# Designing a nanobody against a DUF488 protein

The target is a DUF488 domain-containing protein from Methanobrevibacter, or possibly one domain of it.

Target sequence: MEIFTMVSSRKSAEEFFNNINQNKIELVLDVRLHNHSQLLGFTKGTDLEYFLDNISSCKYVHDERFCQTEEVLENYRKKIINWEEFEKKYLEFIEKRDMVTLFNKKYGNLHNVLILCSGKSPKTCHGRLLAQKLAKPPKKVIYL

Starting nanobody: EVQLVESGGGLVQAGGSLRLSCVASGITVETSMLAWYRQPPGNERDWVATIREEIIIRADSVKGRFTVSRDNAKNTLYLQMNSLEPEDTATYYCWDAFTKIWGQGTLVTVSS

In silico complex, binder last:
């Protein structure tokens, strides 16, 4: 299984969906707690599902079990916590919920899975942290 | 009843151009998610391009040669095909993602 992440900031829709096709992505697992974003129109969850079905026959799933909590996300956005604290809390939540086991049970039969998050850079995308836990050596996370 | 009707196909020499039309009824092209597909003879149907509002997405194989547009007053979707190659030979279909309705198709044949 190959694990991919994508940060869609400054990507055109054409770049986004062609990356999905080129890498033969079977599932986009959306780990954004709030999957409606005016800044990224084409990645709004309802339209995104239609685009993926139309363009690539790729499945779209928004699974809140892999998302950060509302409290931690709000605290980070309000600058009550910094990125290091946000990262630590999400890593603790990955362990507490046993997200790796949950993921392998639900999606372990797939070959190419993309973890979608809404960060502006790889350093602020929490989906990267989950992807790094899911990737099995010698395979590394592919950043798109 | 939703209906999509393609036209503008035909025989063209390599390097030539064609403009395909898809006239819609029962839906509004301005607010729909519409796509062009093509099926080469004896092959599977391939995605060509999608349009949703201001967003246009094209397959890598047609970038720079094909453009997509709409005429909202005529409720019509267009595919402008330039620099045609023999591998562009296919039946071209219009498709609406929301209703999952296909058009009947229009045949494009590109001769060498």
């Amino acid at each position: 299984m190959e694990i991919f992440t994508m940060v869609s900031s400054r990507k055109s829709a054409e770049e986004f969906f062609n990356n999905i096709n080129q890498n033969k992505i079977e599932l986009v697992l959306d780990v954004r707690l709030h999957n409606h974003s005016q800044l990224l129109g084409f990645t709004k969850g309802t339209d995104l599902e239609y685009f993926l079905d139309n363009i690539s026959s790729c499945k779209y799933v928004h699974d809140e079990r892999f998302c950060q909590t509302e409290e931690v996300l709000e605290n980070y956005r309000k600058k009550i916590i910094n990125w290091e604290e946000f990262e630590k809390k999400y890593l603790e939540f990955i362990e507490k919920r046993d997200m790796v086991t949950l993921f392998n049970k639900k999606y372990g039969n797939l070959h190419n899975v993309l973890i979608l998050c809404s960060g502006k850079s790889p350093k602020t995308c929490h989906g990267r942290l989950l992807a790094q836990k899911l990737a099995k050596p010698p395979k590394k996370v592919i950043y798109l | 009843e939703v209906q999509l009707v393609e036209s503008g196909g035909g025989l063209v020499q390599a390097g030539g151009s064609l403009r395909l039309s898809c006239v819609a009824s029962g839906i509004t092209v301005e607010t729909s998610m519409l796509a062009w597909y093509r099926q080469p003879p004896g092959n599977e149907r391939d995605w060509v391009a999608t349009i949703r509002e201001e967003i246009i997405i094209r397959a890598d194989s047609v970038k720079g040669r094909f453009t997509v547009s709409r005429d909202n007053a005529k409720n019509t979707l267009y595919l402008q095909m330039n620099s045609l190659e023999p591998e562009d030979t296919a039946t071209y279909y219009c498709w609406d993602a929301f209703t999952k309705i296909w058009g009947q198709g229009t045949l494009v044949t590109v001769s060498s």

The site comprises the target's helical residues A13, E14, F17, N18, Q22, D47, Y50, F51, D53, N54 and I55, and loop residues G41, F42 and K44. Nanobody numbering is sequential.

All structures and binding effects here are computed predictions, not experimental results. Each round changes the template, the best nanobody so far.

## Round 1

Problem: What do I55F and I56T in CDR2 do?

Solution: Predicted binding is much stronger, and both enter the template. Nanobody I55 lay against the target's F42 and F51, whereas F55 meets A13, G41 and F42, a pocket that may suit a broad ring. Position 56 only grazes target E14 before and after. Nanobody M33 also gains contact with target D47.

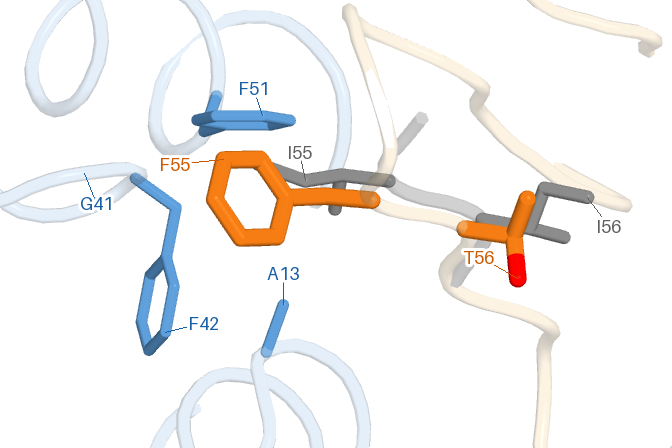
I55F and I56T near target A13, G41, F42 and F51, with old side chains gray, new ones orange and target residues blue. The close-ups each come from a single predicted structure, whose polar contacts are dashed; some don't hold up in repeat predictions, and the text doesn't count them.

## Round 2

Problem: How do T50I in CDR2 and F98Y in CDR3 fare?

Solution: The pair greatly underperforms in silico. Nanobody T50 touches target F51 and hydrogen-bonds to N54, a bond isoleucine's side chain cannot make. F98, against target Y50, acquires a hydroxyl. The variant has no reliable placement, and either change could be responsible.

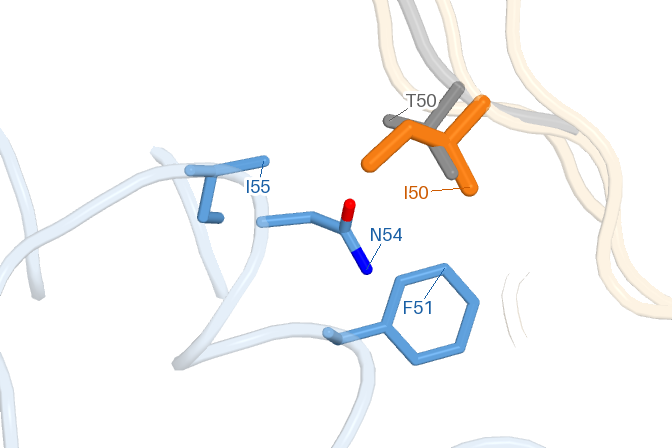
T50I beside target F51, N54 and I55.

## Round 3

Problem: What follows from R52Y in CDR2 with A97G in CDR3?

Solution: The predicted effect is strongly negative. Tyrosine keeps contact with target F51 and touches D47, but loses arginine's salt bridge to D47, a plausible cost. Position 97 trades a glancing contact with target Y50 for one with N54. Nanobody Y37 also loses a hydrogen bond to N54.

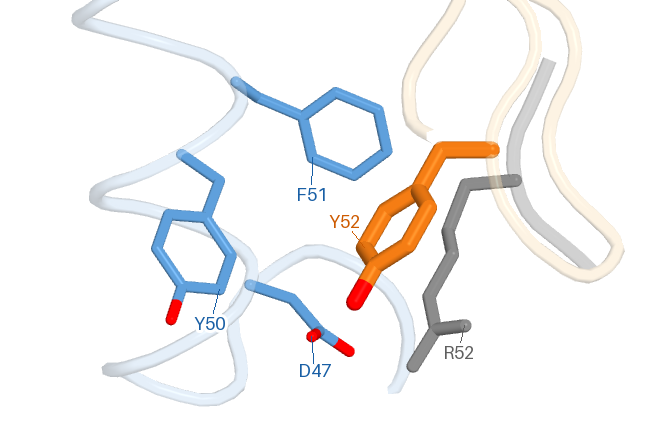
R52Y beside target D47, Y50 and F51.

## Round 4

Problem: What happens with F55I alone, in CDR2?

Solution: This reversal is expected to reduce affinity sharply. Isoleucine still meets target G41 and F42 but no longer reaches A13. Because T56 stays, the comparison isolates the value of phenylalanine, which probably fills the pocket more completely.

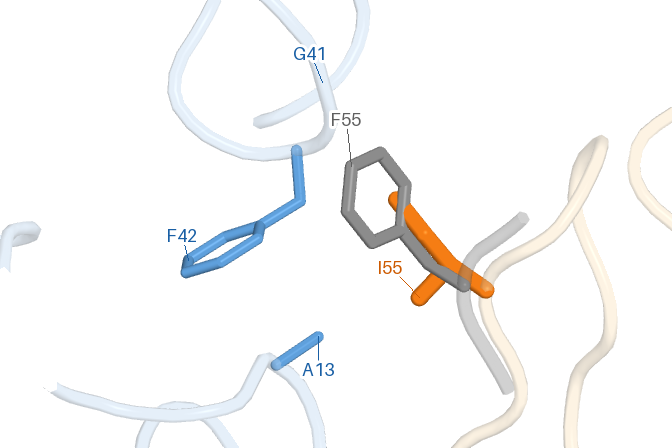
F55I beside target A13, G41 and F42.

## Round 5

Problem: How do T56N in CDR2 and F98L in CDR3 compare with the template?

Solution: Predicted binding is much weaker, and the binding position becomes uncertain. T56 scarcely touches target E14, while F98 rests against target Y50. Losing that aromatic pairing may matter, although the changes are not separated.

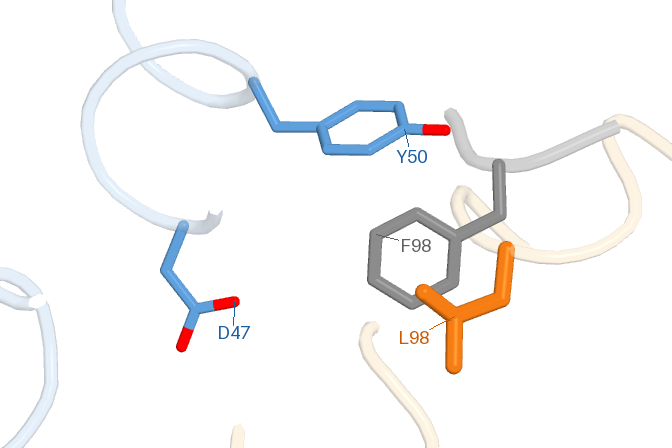
F98L beside target D47 and Y50.

## Round 6

Problem: What about two asparagines in CDR2, T50N and F55N?

Solution: The combination is computed to be highly unfavorable, with no dependable arrangement of the complex. Asparagine may not reproduce threonine's hydrogen bond to target N54. At 55, a small polar amide seems a poor substitute for the ring against target A13, G41 and F42.

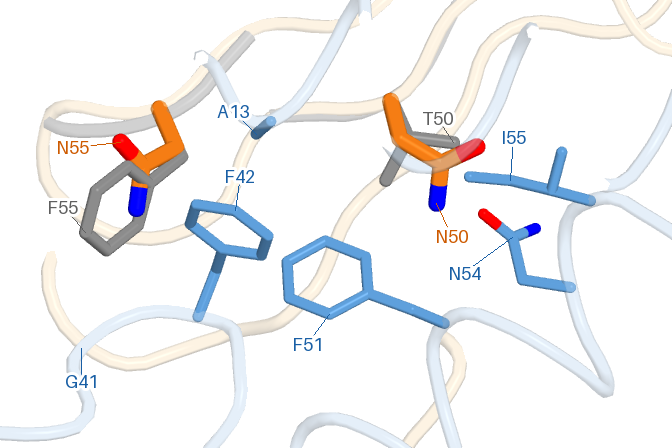
T50N and F55N, overlaid on the template's pose, near target A13, G41, F42, F51, N54 and I55.

## Round 7

Problem: What is the effect of T50Y in CDR2?

Solution: It underperforms badly in silico, and the nanobody cannot be placed with confidence. Tyrosine retains a hydroxyl but carries it on a long, bulky ring. The space where threonine meets target F51 and N54 may be too tight for it.

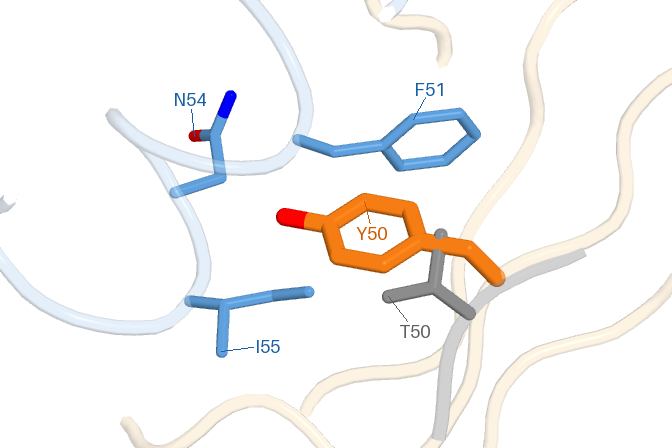
T50Y beside target F51, N54 and I55.

## Round 8

Problem: How does A35I in CDR1 fare with F55S in CDR2?

Solution: The predicted effect is heavily negative, and no trustworthy complex emerges. A35 just brushes target N54, so isoleucine could crowd that spot. Serine probably leaves the target's A13, G41 and F42 pocket largely empty.

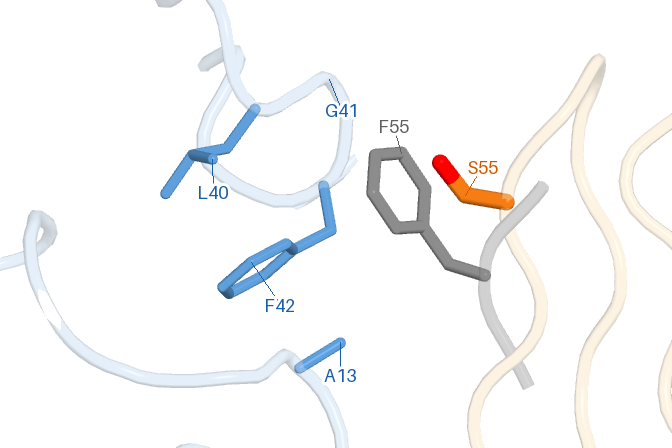
F55S beside target A13, L40, G41 and F42.

## Round 9

Problem: What do F55L and I57D in CDR2 do together?

Solution: They are expected to reduce affinity greatly, and the pose is unresolved. Leucine removes the ring at 55. Nanobody I57 nestles among target A13, E14, F17, F51 and I55, so aspartate would put a negative charge in a mostly hydrophobic patch beside an acidic residue.

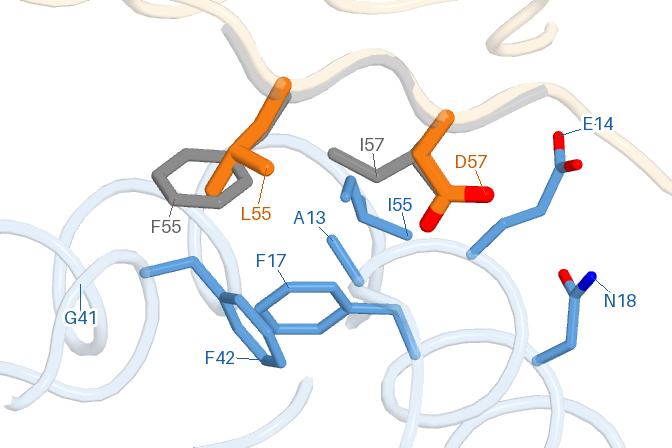
I57D and F55L, overlaid on the template's pose, near target A13, E14, F17, N18, G41, F42 and I55.

## Round 10

Problem: What comes of A97S in CDR3?

Solution: It is expected to enhance affinity and joins the template. Alanine only skims target Y50, whereas serine hydrogen-bonds to target N54. That added bond, at little cost in bulk, likely explains the gain. Nearby packing shifts too: nanobody W47 gains contact with N54, while W95 no longer lies against it.

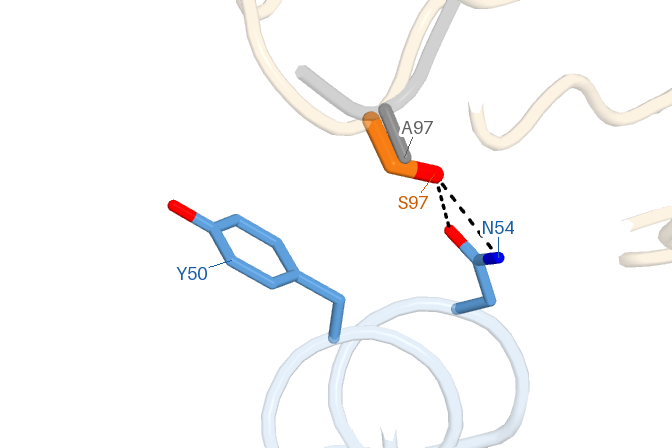
A97S beside target Y50 and N54.

## Round 11

Problem: How does R52S in CDR2 affect the design?

Solution: Predicted binding is far weaker, with no reliable pose. Arginine lies against target F51 and forms a salt bridge with D47, and short, neutral serine can probably replace neither interaction. These appear to outweigh arginine's proximity to the target's positively charged K44.

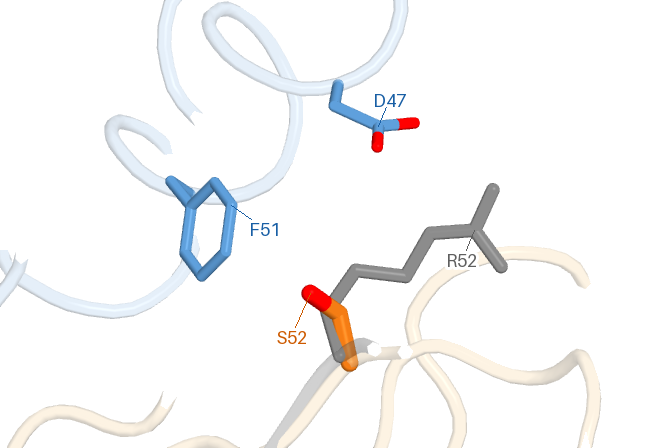
R52S, overlaid on the template's pose, beside target D47 and F51.

## Round 12

Problem: What results from M33V in CDR1 with F55L in CDR2?

Solution: The pair is computed to be very unfavorable, and its placement is uncertain. Methionine spans target D47, Y50 and F51, which shorter valine may fail to do. Leucine again replaces the ring facing target A13, G41 and F42. Their separate costs are unknown.

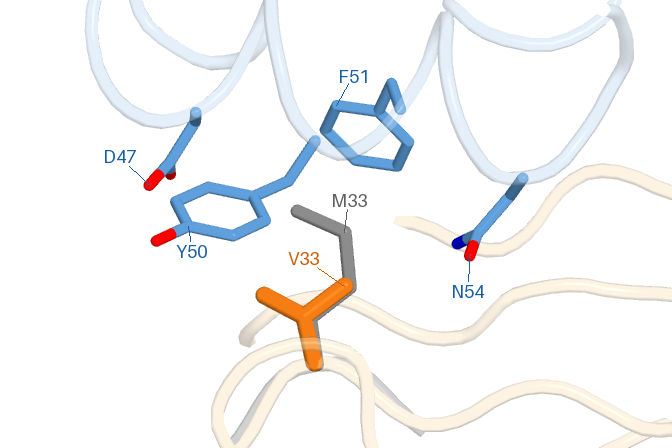
M33V, overlaid on the template's pose, near target D47, Y50, F51 and N54.

## Round 13

Problem: What does T50D do in CDR2?

Solution: Its predicted effect is strongly negative, leaving no credible pose. Aspartate could accept a hydrogen bond from target N54, but would likely bury a charge against F51. Taken together, the variants here suggest a need for threonine's compact, neutral form and its hydroxyl.

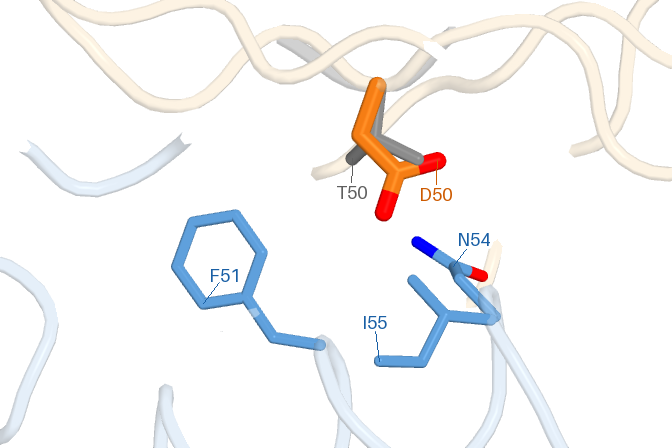
T50D, overlaid on the template's pose, beside target F51, N54 and I55.

## Round 14

Problem: How does M33I in CDR1 perform?

Solution: It underperforms by a wide margin in silico, with no well-defined binding position. Isoleucine is hydrophobic and similar in size to methionine but, like valine, branches near the backbone. Reaching across target D47, Y50 and F51 may require a flexible, unbranched chain.

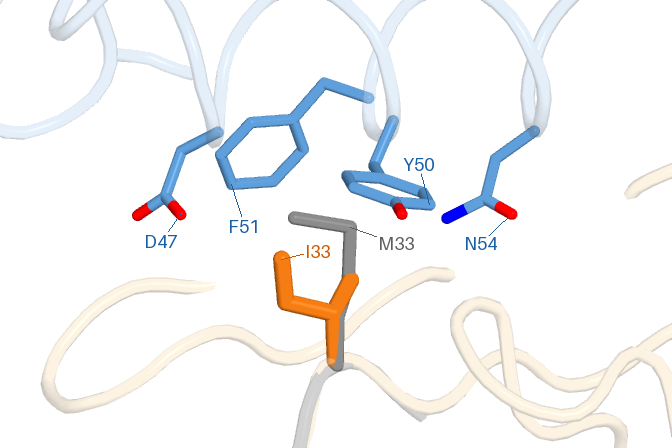
M33I, overlaid on the template's pose, near target D47, Y50, F51 and N54.

## Round 15

Problem: What happens with R52H and F55I in CDR2?

Solution: Predicted binding is weaker. Histidine keeps contact with target F51 but loses the D47 salt bridge. Isoleucine touches F51 instead of target A13, G41 and F42, and nanobody E53 loses its salt bridge to target K44. The contacts do not explain why the drop is milder than for F55I alone on the earlier template.

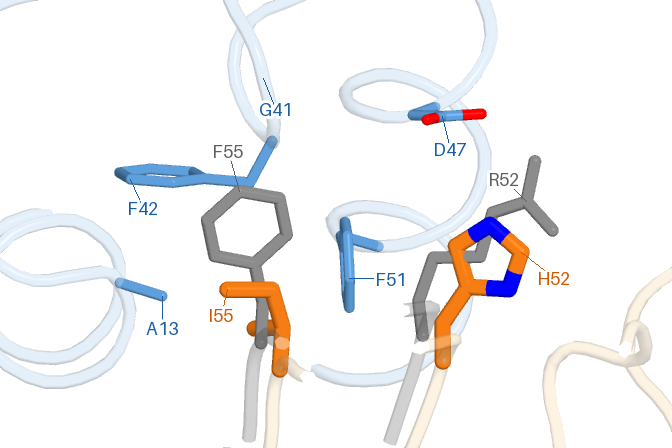
F55I and R52H near target A13, G41, F42, D47 and F51.

## The final design and what the target wants

The best design is the round 10 template, carrying I55F, I56T and A97S. Its modelled interface is confident, and its predicted binding is much stronger than that of the start.

Final nanobody: EVQLVESGGGLVQAGGSLRLSCVASGITVETSMLAWYRQPPGNERDWVATIREEFTIRADSVKGRFTVSRDNAKNTLYLQMNSLEPEDTATYYCWDSFTKIWGQGTLVTVSS

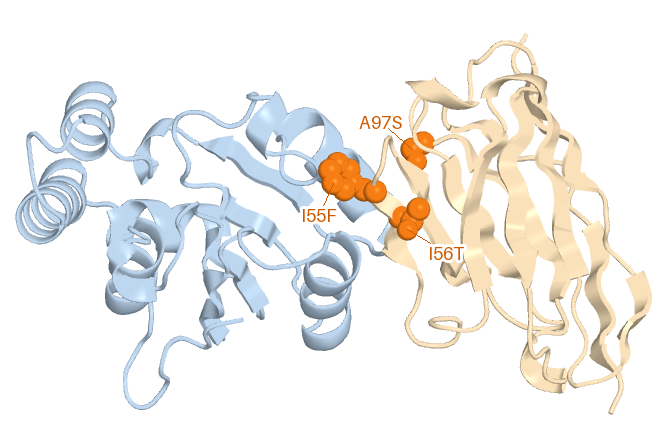
The final complex, with the target pale blue, the nanobody pale orange and side chains that differ from the start as orange spheres.

The predictions favor phenylalanine at nanobody position 55 against target A13, G41 and F42, flexible methionine at 33 across target Y50 and F51, and arginine at 52 paired with target D47. Target N54 suits small hydroxyl-bearing partners, T50 and S97, alongside hydrogen bonds from the nanobody's Y37 and W95.

Hydrophobic I57 and aromatic F98 also look worth keeping, though they are changed only in pairs. Salt bridges from nanobody E53, R58 and K100 to target K44, E14 and D53, respectively, support the modelled interface but are not tested directly.

The predictions argue against smaller, nonaromatic residues at 55, branching at 33, bulk or charge at 50, and giving up the positive charge at 52.